# Swapping side chains on a minibinder for a DUF7448 protein

The target is a bacterial DUF7448 domain-containing protein.

Target sequence: MINSPLVGKIIIGMKIASDKMAVKFETTEGEIIARADADCCSHTWIEHIELPAMGFPAKVVNIESLGIEDVTPEDDDCGCTLAYICKITTNRGELILDYRNESNGYYGGNLVWPDDTGFYGGVSGQNISNEDWVEVNE

Starting binder sequence: MFRFEKFLGKKSYTDEELEEIMKDAEKNVDEFIRNYPDKEVIKKLFMAQVFLLGFIHENLTKKQKRKLNLNINKLQQKVMERLRQ

Structure prediction before any mutation:
Amino acid sequence: MINSPLVGKIIIGMKIASDKMAVKFETTEGEIIARADADCCSHTWIEHIELPAMGFPAKVVNIESLGIEDVTPEDDDCGCTLAYICKITTNRGELILDYRNESNGYYGGNLVWPDDTGFYGGVSGQNISNEDWVEVNE
Amino acid sequence: MFRFEKFLGKKSYTDEELEEIMKDAEKNVDEFIRNYPDKEVIKKLFMAQVFLLGFIHENLTKKQKRKLNLNINKLQQKVMERLRQ
């Protein structure tokens, strides 16, 4: 169970930063942004978003982590890639965030919500212009 | 304090030793969460554990590194869930 200001809000649309390091939830009460956080010498990004089957508007009931999997390609002898699955349950179906961290096998990643500090403390200073947001579509 | 400390300083590890290290690390995290009401203390203890696991990591095979990395990150998620409560 993840504590986020998105819980209880009605999502009307979504955008992803062009560098894939942030996702914006457009709600009836304003925008909420979740950001990739990474330990030094690693990279975290949002790989895939599954939208709720019945579409927006969708009211968020809860948010939870479904787990972490090692998805390192078989031919990658030097690194480690982890997939993190975040499930957002709505009254219109589940919204899935699949975010990844790539490292040398020692580091990790995180997705940071507003009112939270990054676990690694690395999200400060990100600057995303309006032209860097891309609409998330089915 | 850290159950896996007897494994520190080795130049290589068997798969069985690594499994014991990972189980010990999980037991440590469960105790941090259970025994410490202060969320900042829990975070500091987990980060100290990760620092010590770094000395083991340096002497692992690539397959072993992948196993340890996954374990550390699952434990981090458990800690973060506690920190958000």

All structures here are predictions, and each outcome is computed from them rather than measured.

## Trial 1: K43A+L53A+N69Y+M80I

Q: What does K43A+L53A+N69Y+M80I do across binder helices 3 and 4?

A: The modelled interface deteriorates, and no reliable pose emerges. Alanine cannot make K43's hydrogen bond to the backbone of target F119, and tyrosine may be too bulky where N69 meets target C80 and G105. No swap is tested alone, so the blame is uncertain. The starting sequence remains the working design, the base for the next trial.

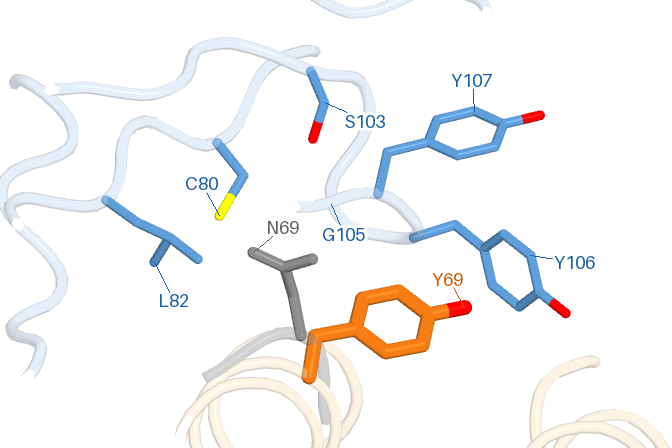
N69Y beside target C80, L82 and G105, with the old side chain gray, the new one orange and target residues blue. Throughout, dashed lines are the polar contacts of just the one model drawn; the discussion ignores those that don't recur across predictions.

## Trial 2: L83I+R84A

Q: How does L83I+R84A fare at the end of helix 4?

A: It is predicted to be harmless, but is not kept. The binder gives up L83's packing against target F119 and R84's salt bridge to target D116, which suggests that this tip contributes little at this stage.

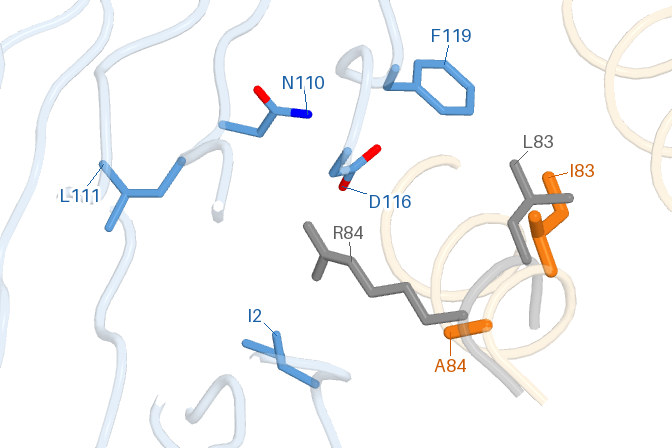
L83I+R84A near target N110, D116 and F119.

## Trial 3: G54S+K74H

Q: What follows from G54S+K74H, in helices 3 and 4?

A: The variant scores below the working design and is dropped. Binder G54 only grazes target Y106, as K74 does target I68. Serine may crowd the tyrosine where glycine leaves room, but without a trustworthy pose this is a guess.

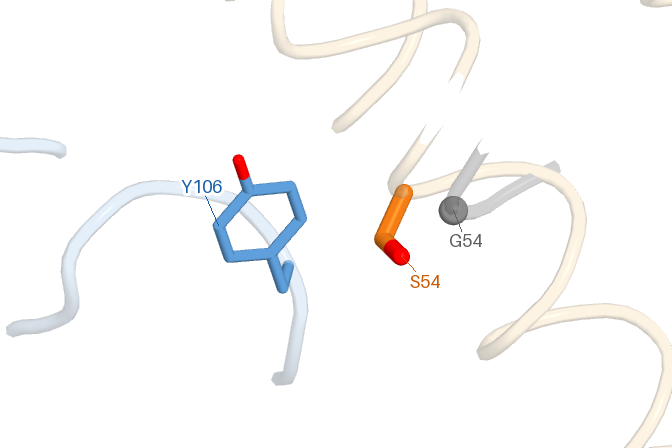
G54S beside target Y106.

## Trial 4: R66K+N73Q+Q77M+M80R

Q: How does helix 4 respond to R66K+N73Q+Q77M+M80R?

A: It scores about level with the working design, which stays. Lysine at 66 loses the salt bridge to target D70, while arginine at 80 gains one to target D116. Glutamine at 73 keeps the hydrogen bond to target Y84 but not to the backbone of target Y107, and methionine at 77 meets target S65 instead of I68. Gains and losses may cancel.

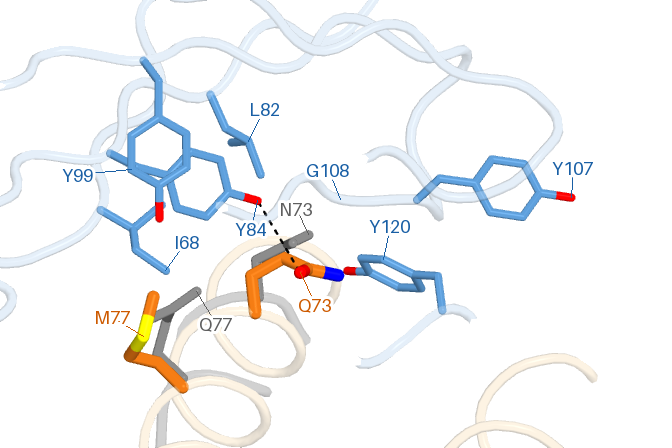
N73Q+Q77M among target I68, L82, Y84 and Y107.

## Trial 5: H57F+Q77M

Q: What happens when H57F+Q77M makes helices 3 and 4 more hydrophobic?

A: The modelled interface improves, and both swaps carry forward. Phenylalanine gives up histidine's hydrogen bond to the backbone of target G105 but still rests on target G105 and Y106. Methionine spreads over target S65, I68 and Y84, where glutamine reaches only I68. A flexible, nonpolar chain plausibly suits that patch, though either swap could be responsible.

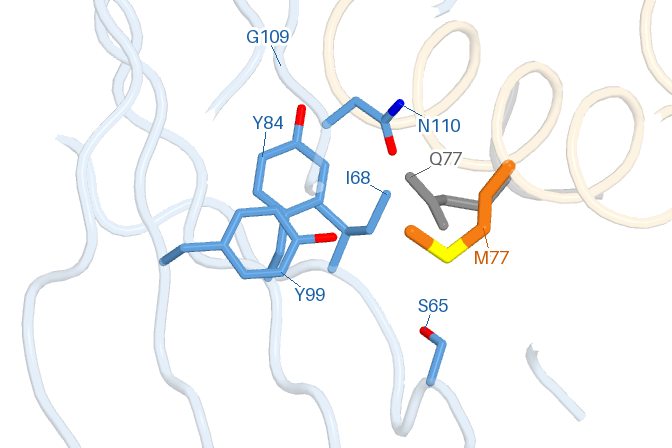
Q77M with target S65, I68 and Y84.

## Trial 6: F57L+E81D

Q: Does F57L+E81D, in helices 3 and 4, change the prediction?

A: The modelled interface holds steady, and neither swap is adopted. Leucine covers target G105 and Y106 as phenylalanine does, so an aromatic ring seems optional here. Shortening binder E81 removes only a glancing contact with target M1.

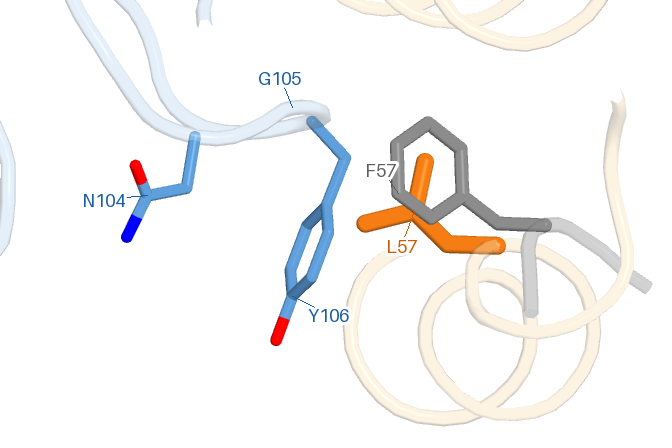
F57L beside target N104, G105 and Y106.

## Trial 7: K62G+L83F

Q: What comes of K62G+L83F, at opposite ends of helix 4?

A: The pair is predicted to be harmless, and the working design stands. Glycine loses K62's salt bridge to target D77 and its hydrogen bond to the backbone of target D76. Phenylalanine at 83 loses hold of target F119, although binder V79 now meets that ring. Neither original side chain looks essential.

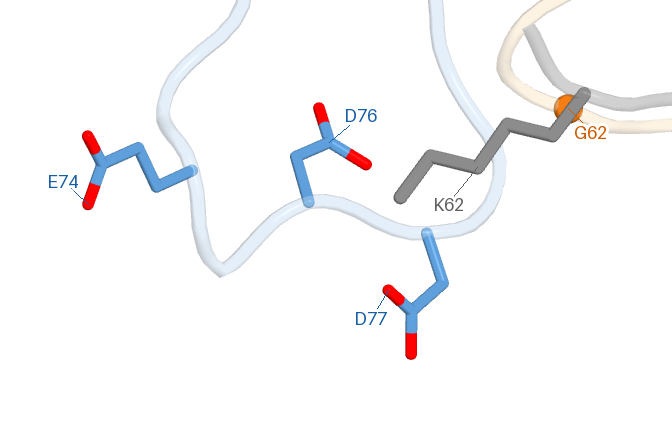
K62G near target E74, D76 and D77.

## Trial 8: R66K+N69D

Q: Where does R66K+N69D, in helix 4, leave the design?

A: It scores far below the working design, with no dependable pose, and is discarded. Binder R66 lies against target D70 and T72, while N69 hydrogen-bonds to the backbone of target G105 and Y107. Aspartate lacks asparagine's hydrogen-bond donor and adds a charge that may be costly to bury. Since R66K is tolerated in trial 4's combination, N69D is the likelier cause.

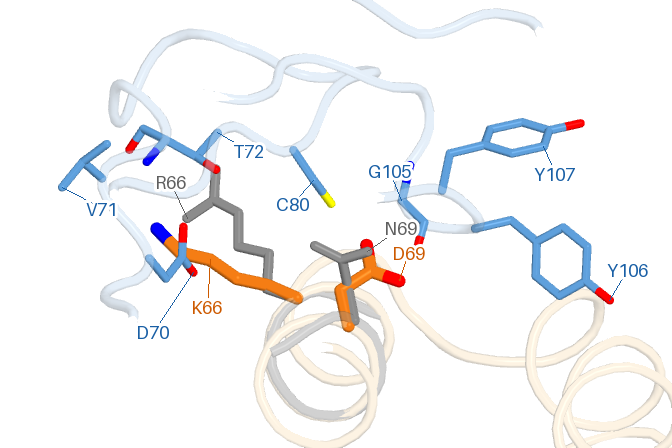
R66K+N69D overlaid on the earlier pose, with target D70, T72, G105 and Y107.

## Trial 9: F51H+N69D

Q: What about F51H+N69D, which gives that aspartate a partner in helix 3?

A: The modelled interface deteriorates sharply, and the pair is rejected. The variant cannot be placed reliably. Binder F51 only brushes target Y106, so suspicion again falls on losing the amide at 69.

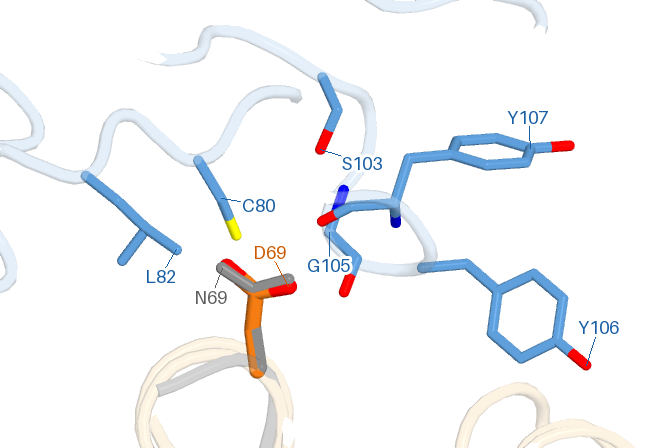
N69D overlaid on the earlier pose, with target C80, G105 and Y107.

## Trial 10: E40K+N73Q

Q: What is the effect of E40K+N73Q, in helices 3 and 4?

A: It is predicted to be harmful and is not kept. Binder E40 has no stable target contact, whereas N73 hydrogen-bonds to target Y84 and the backbone of target Y107. The longer glutamine may fit less well, but it is tolerated in trial 4 and the new pose is uncertain, so the contacts leave this result unexplained.

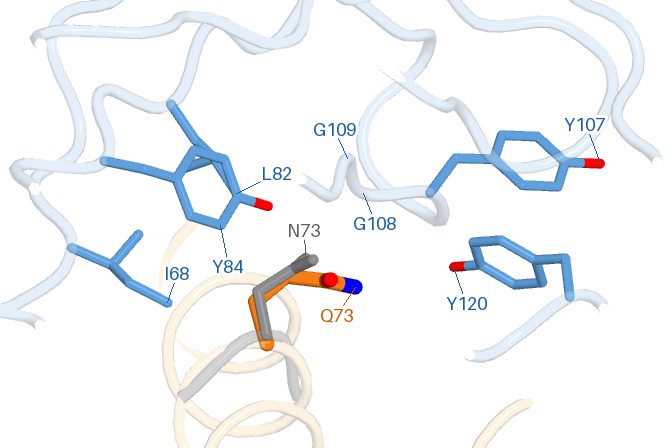
N73Q among target L82, Y84 and Y107.

## Trial 11: F51L+N69L

Q: How do the leucines of F51L+N69L fare in helices 3 and 4?

A: They score far below the working design, yield no credible pose and are dropped. Leucine is close to asparagine in size, but its side chain cannot hydrogen-bond to the backbone of target G105 or Y107. Filling the space at binder position 69 seems insufficient, although F51L may contribute.

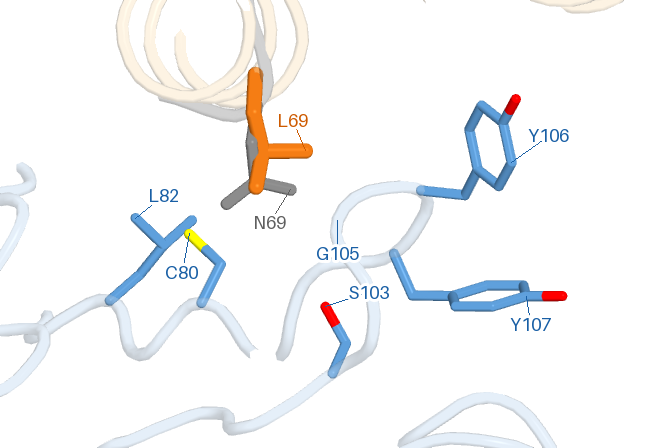
N69L beside target C80, L82, G105 and Y107.

## Trial 12: K62E+M77R

Q: What happens when K62E+M77R alters the charges on helix 4?

A: The pair is predicted to be very harmful and is set aside. With no convincing pose, the old contacts are the only guide. Glutamate at 62 may be repelled by target D76 and D77, a penalty that trial 7's glycine avoids. Arginine at 77 would bring charge to the largely nonpolar patch around target I68 and Y84.

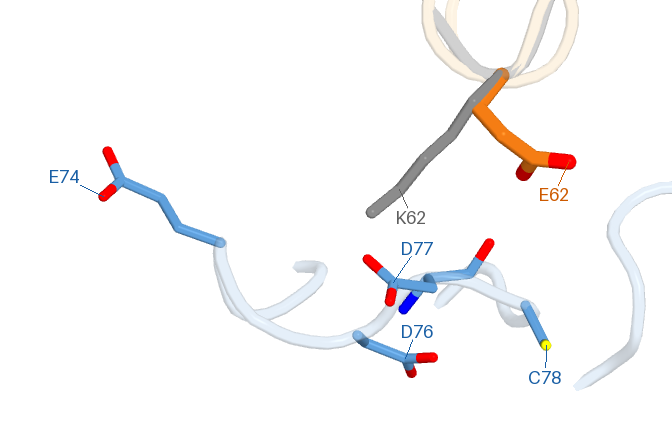
K62E overlaid on the earlier pose, near target E74, D76 and D77.

## Trial 13: L68F+I72K

Q: What does L68F+I72K do in the middle of helix 4?

A: The modelled interface improves greatly, and both swaps join the working design. Neither old side chain contacts the target consistently. Now phenylalanine lies against target Y106 and lysine hydrogen-bonds to that residue's backbone. Their extra reach seems to secure this loop, though their shares cannot be separated. Elsewhere, binder F57 gains target N104, and K62 trades its salt bridge for a hydrogen bond to the backbone of target G79.

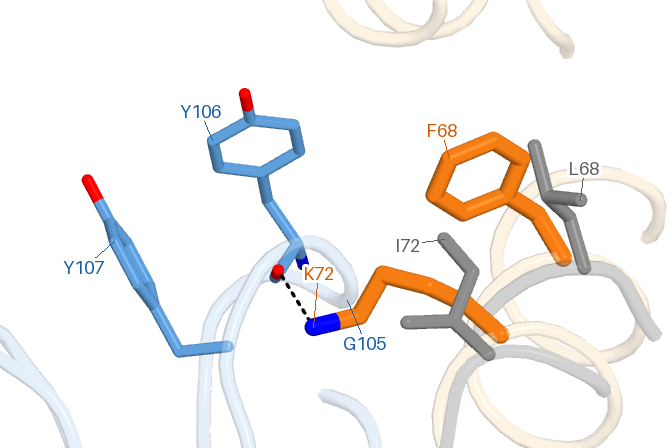
L68F+I72K with target G105, Y106 and Y107.

## Trial 14: E19D+Y36F+K63E+M80V

Q: How does E19D+Y36F+K63E+M80V fare, spread over helix 2, a loop and helix 4?

A: It scores above the working design and replaces it. Of these positions, only 80 steadily touches the target: valine keeps methionine's contact with target F119 and releases target N110. Binder R84 gains a hydrogen bond to the backbone of target L111, perhaps because valine leaves more room, while K62 loses its bond to target G79. The other swaps could matter in ways the contacts do not show.

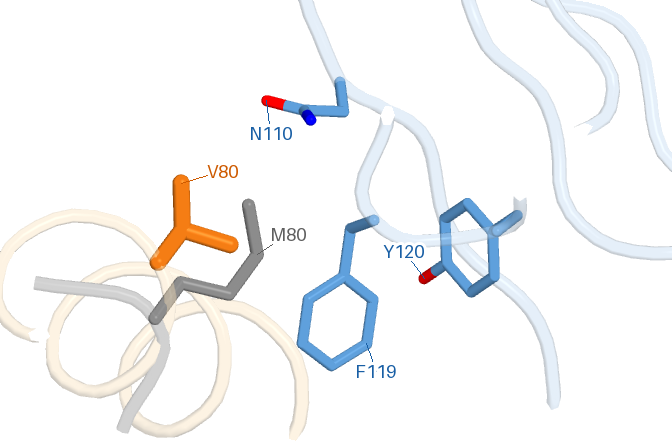
M80V beside target N110, F119 and Y120.

## Trial 15: R66D+K74R

Q: What results from R66D+K74R in helix 4?

A: The modelled interface deteriorates badly, so the working design stays. Aspartate loses R66's salt bridge to target D70 and probably repels that carboxylate, while arginine at 74 finds no lasting partner. The pose shifts, and binder K43 and V50 lose their hydrogen bonds to target F119 and Y106, respectively.

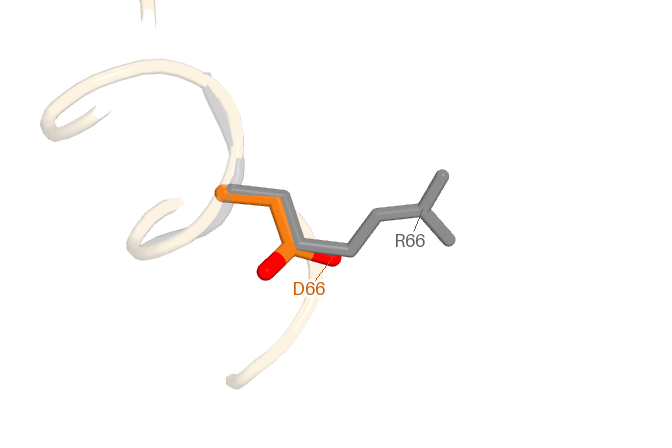
R66D, with the old binder overlaid on the new pose and no target residue close enough to draw.

## Trial 16: F57H+F68L+K72I+V80M

Q: What if F57H+F68L+K72I+V80M restores these starting residues in helices 3 and 4?

A: The variant scores far below the working design and is not adopted. Histidine regains its hydrogen bond to target G105, but positions 68 and 72 let go of target Y106, and binder R84 loses its bond to target L111. This supports the idea that gripping the Y106 loop matters.

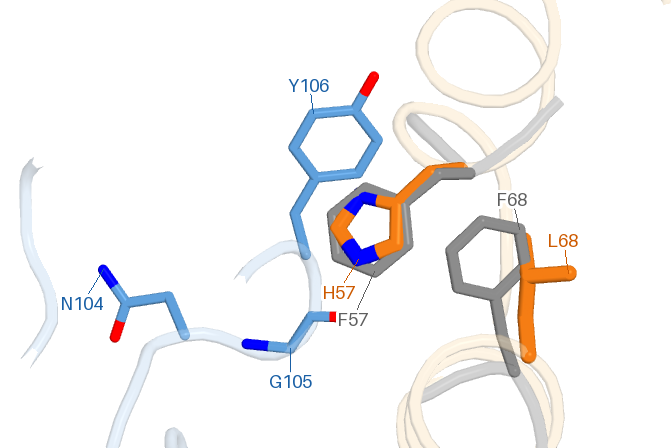
F57H+F68L beside target N104, G105 and Y106.

## Trial 17: K43E+M47L+R66G+R84I

Q: How do helices 3 and 4 take K43E+M47L+R66G+R84I?

A: The set is predicted to be strongly harmful and is rejected. Binder positions 43 and 47 move a hydrogen bond and packing, respectively, from target F119 to Y120. Removing the arginines costs the salt bridges to target D70 and D116, plus hydrogen bonds to target N110 and L111. Each arginine is replaceable in an earlier combination, so the damage may come from losing both, from R84's now larger role, or from the helix 3 swaps.

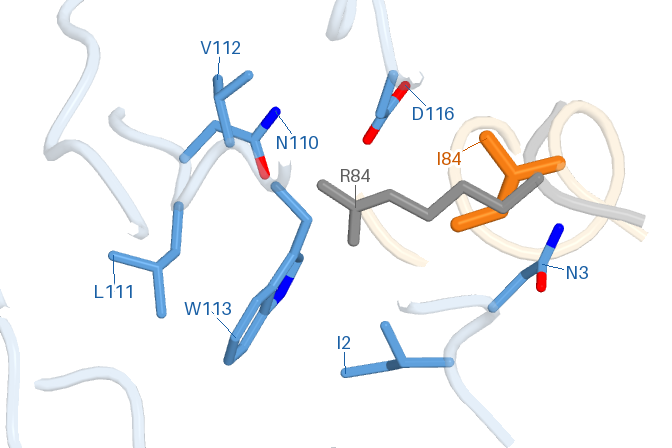
R84I near target N3, N110, L111 and D116.

## The final design

The best design comes from trial 14. It carries E19D+Y36F+H57F+K63E+L68F+I72K+Q77M+M80V, scores far above the start and has a confidently predicted interface.

Final binder sequence: MFRFEKFLGKKSYTDEELDEIMKDAEKNVDEFIRNFPDKEVIKKLFMAQVFLLGFIFENLTKEQKRKFNLNKNKLQMKVVERLRQ

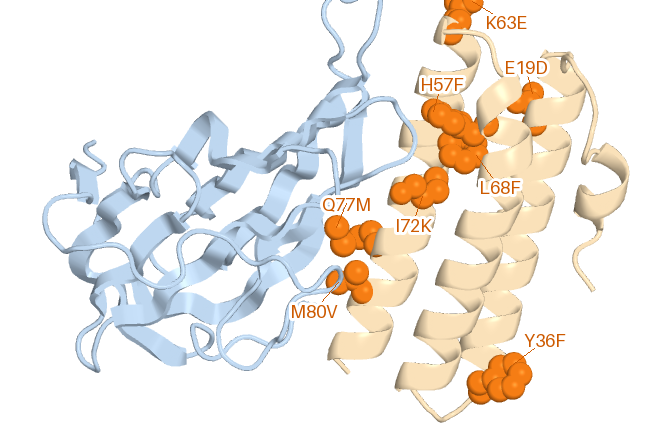
The whole final complex, with the target pale blue, the binder pale orange and side chains that differ from the start as orange spheres.

## What this target wants from a binder

The predictions favor a binder that surrounds the target's Y106 loop, with phenylalanine or leucine at binder position 57, phenylalanine at 68 and lysine at 72 to reach the loop's backbone. They also favor the small, neutral amide of asparagine at 69, since every variant with tyrosine, aspartate or leucine there scores lower. Asparagine looks safer at 73 too, on weaker evidence.

Target F119 is the other anchor, held by binder K43, F46, M47 and Q76, with a compact valine at 80. Methionine at 77 suits the patch formed by target I68 and Y84, and arginines at 66 and 84 complement target D70 and D116.

The models disfavor designs with acidic residues at binder positions 62 or 66, which face target aspartates, or with arginine at 77. Because every trial combines swaps, these preferences for individual positions remain inferences.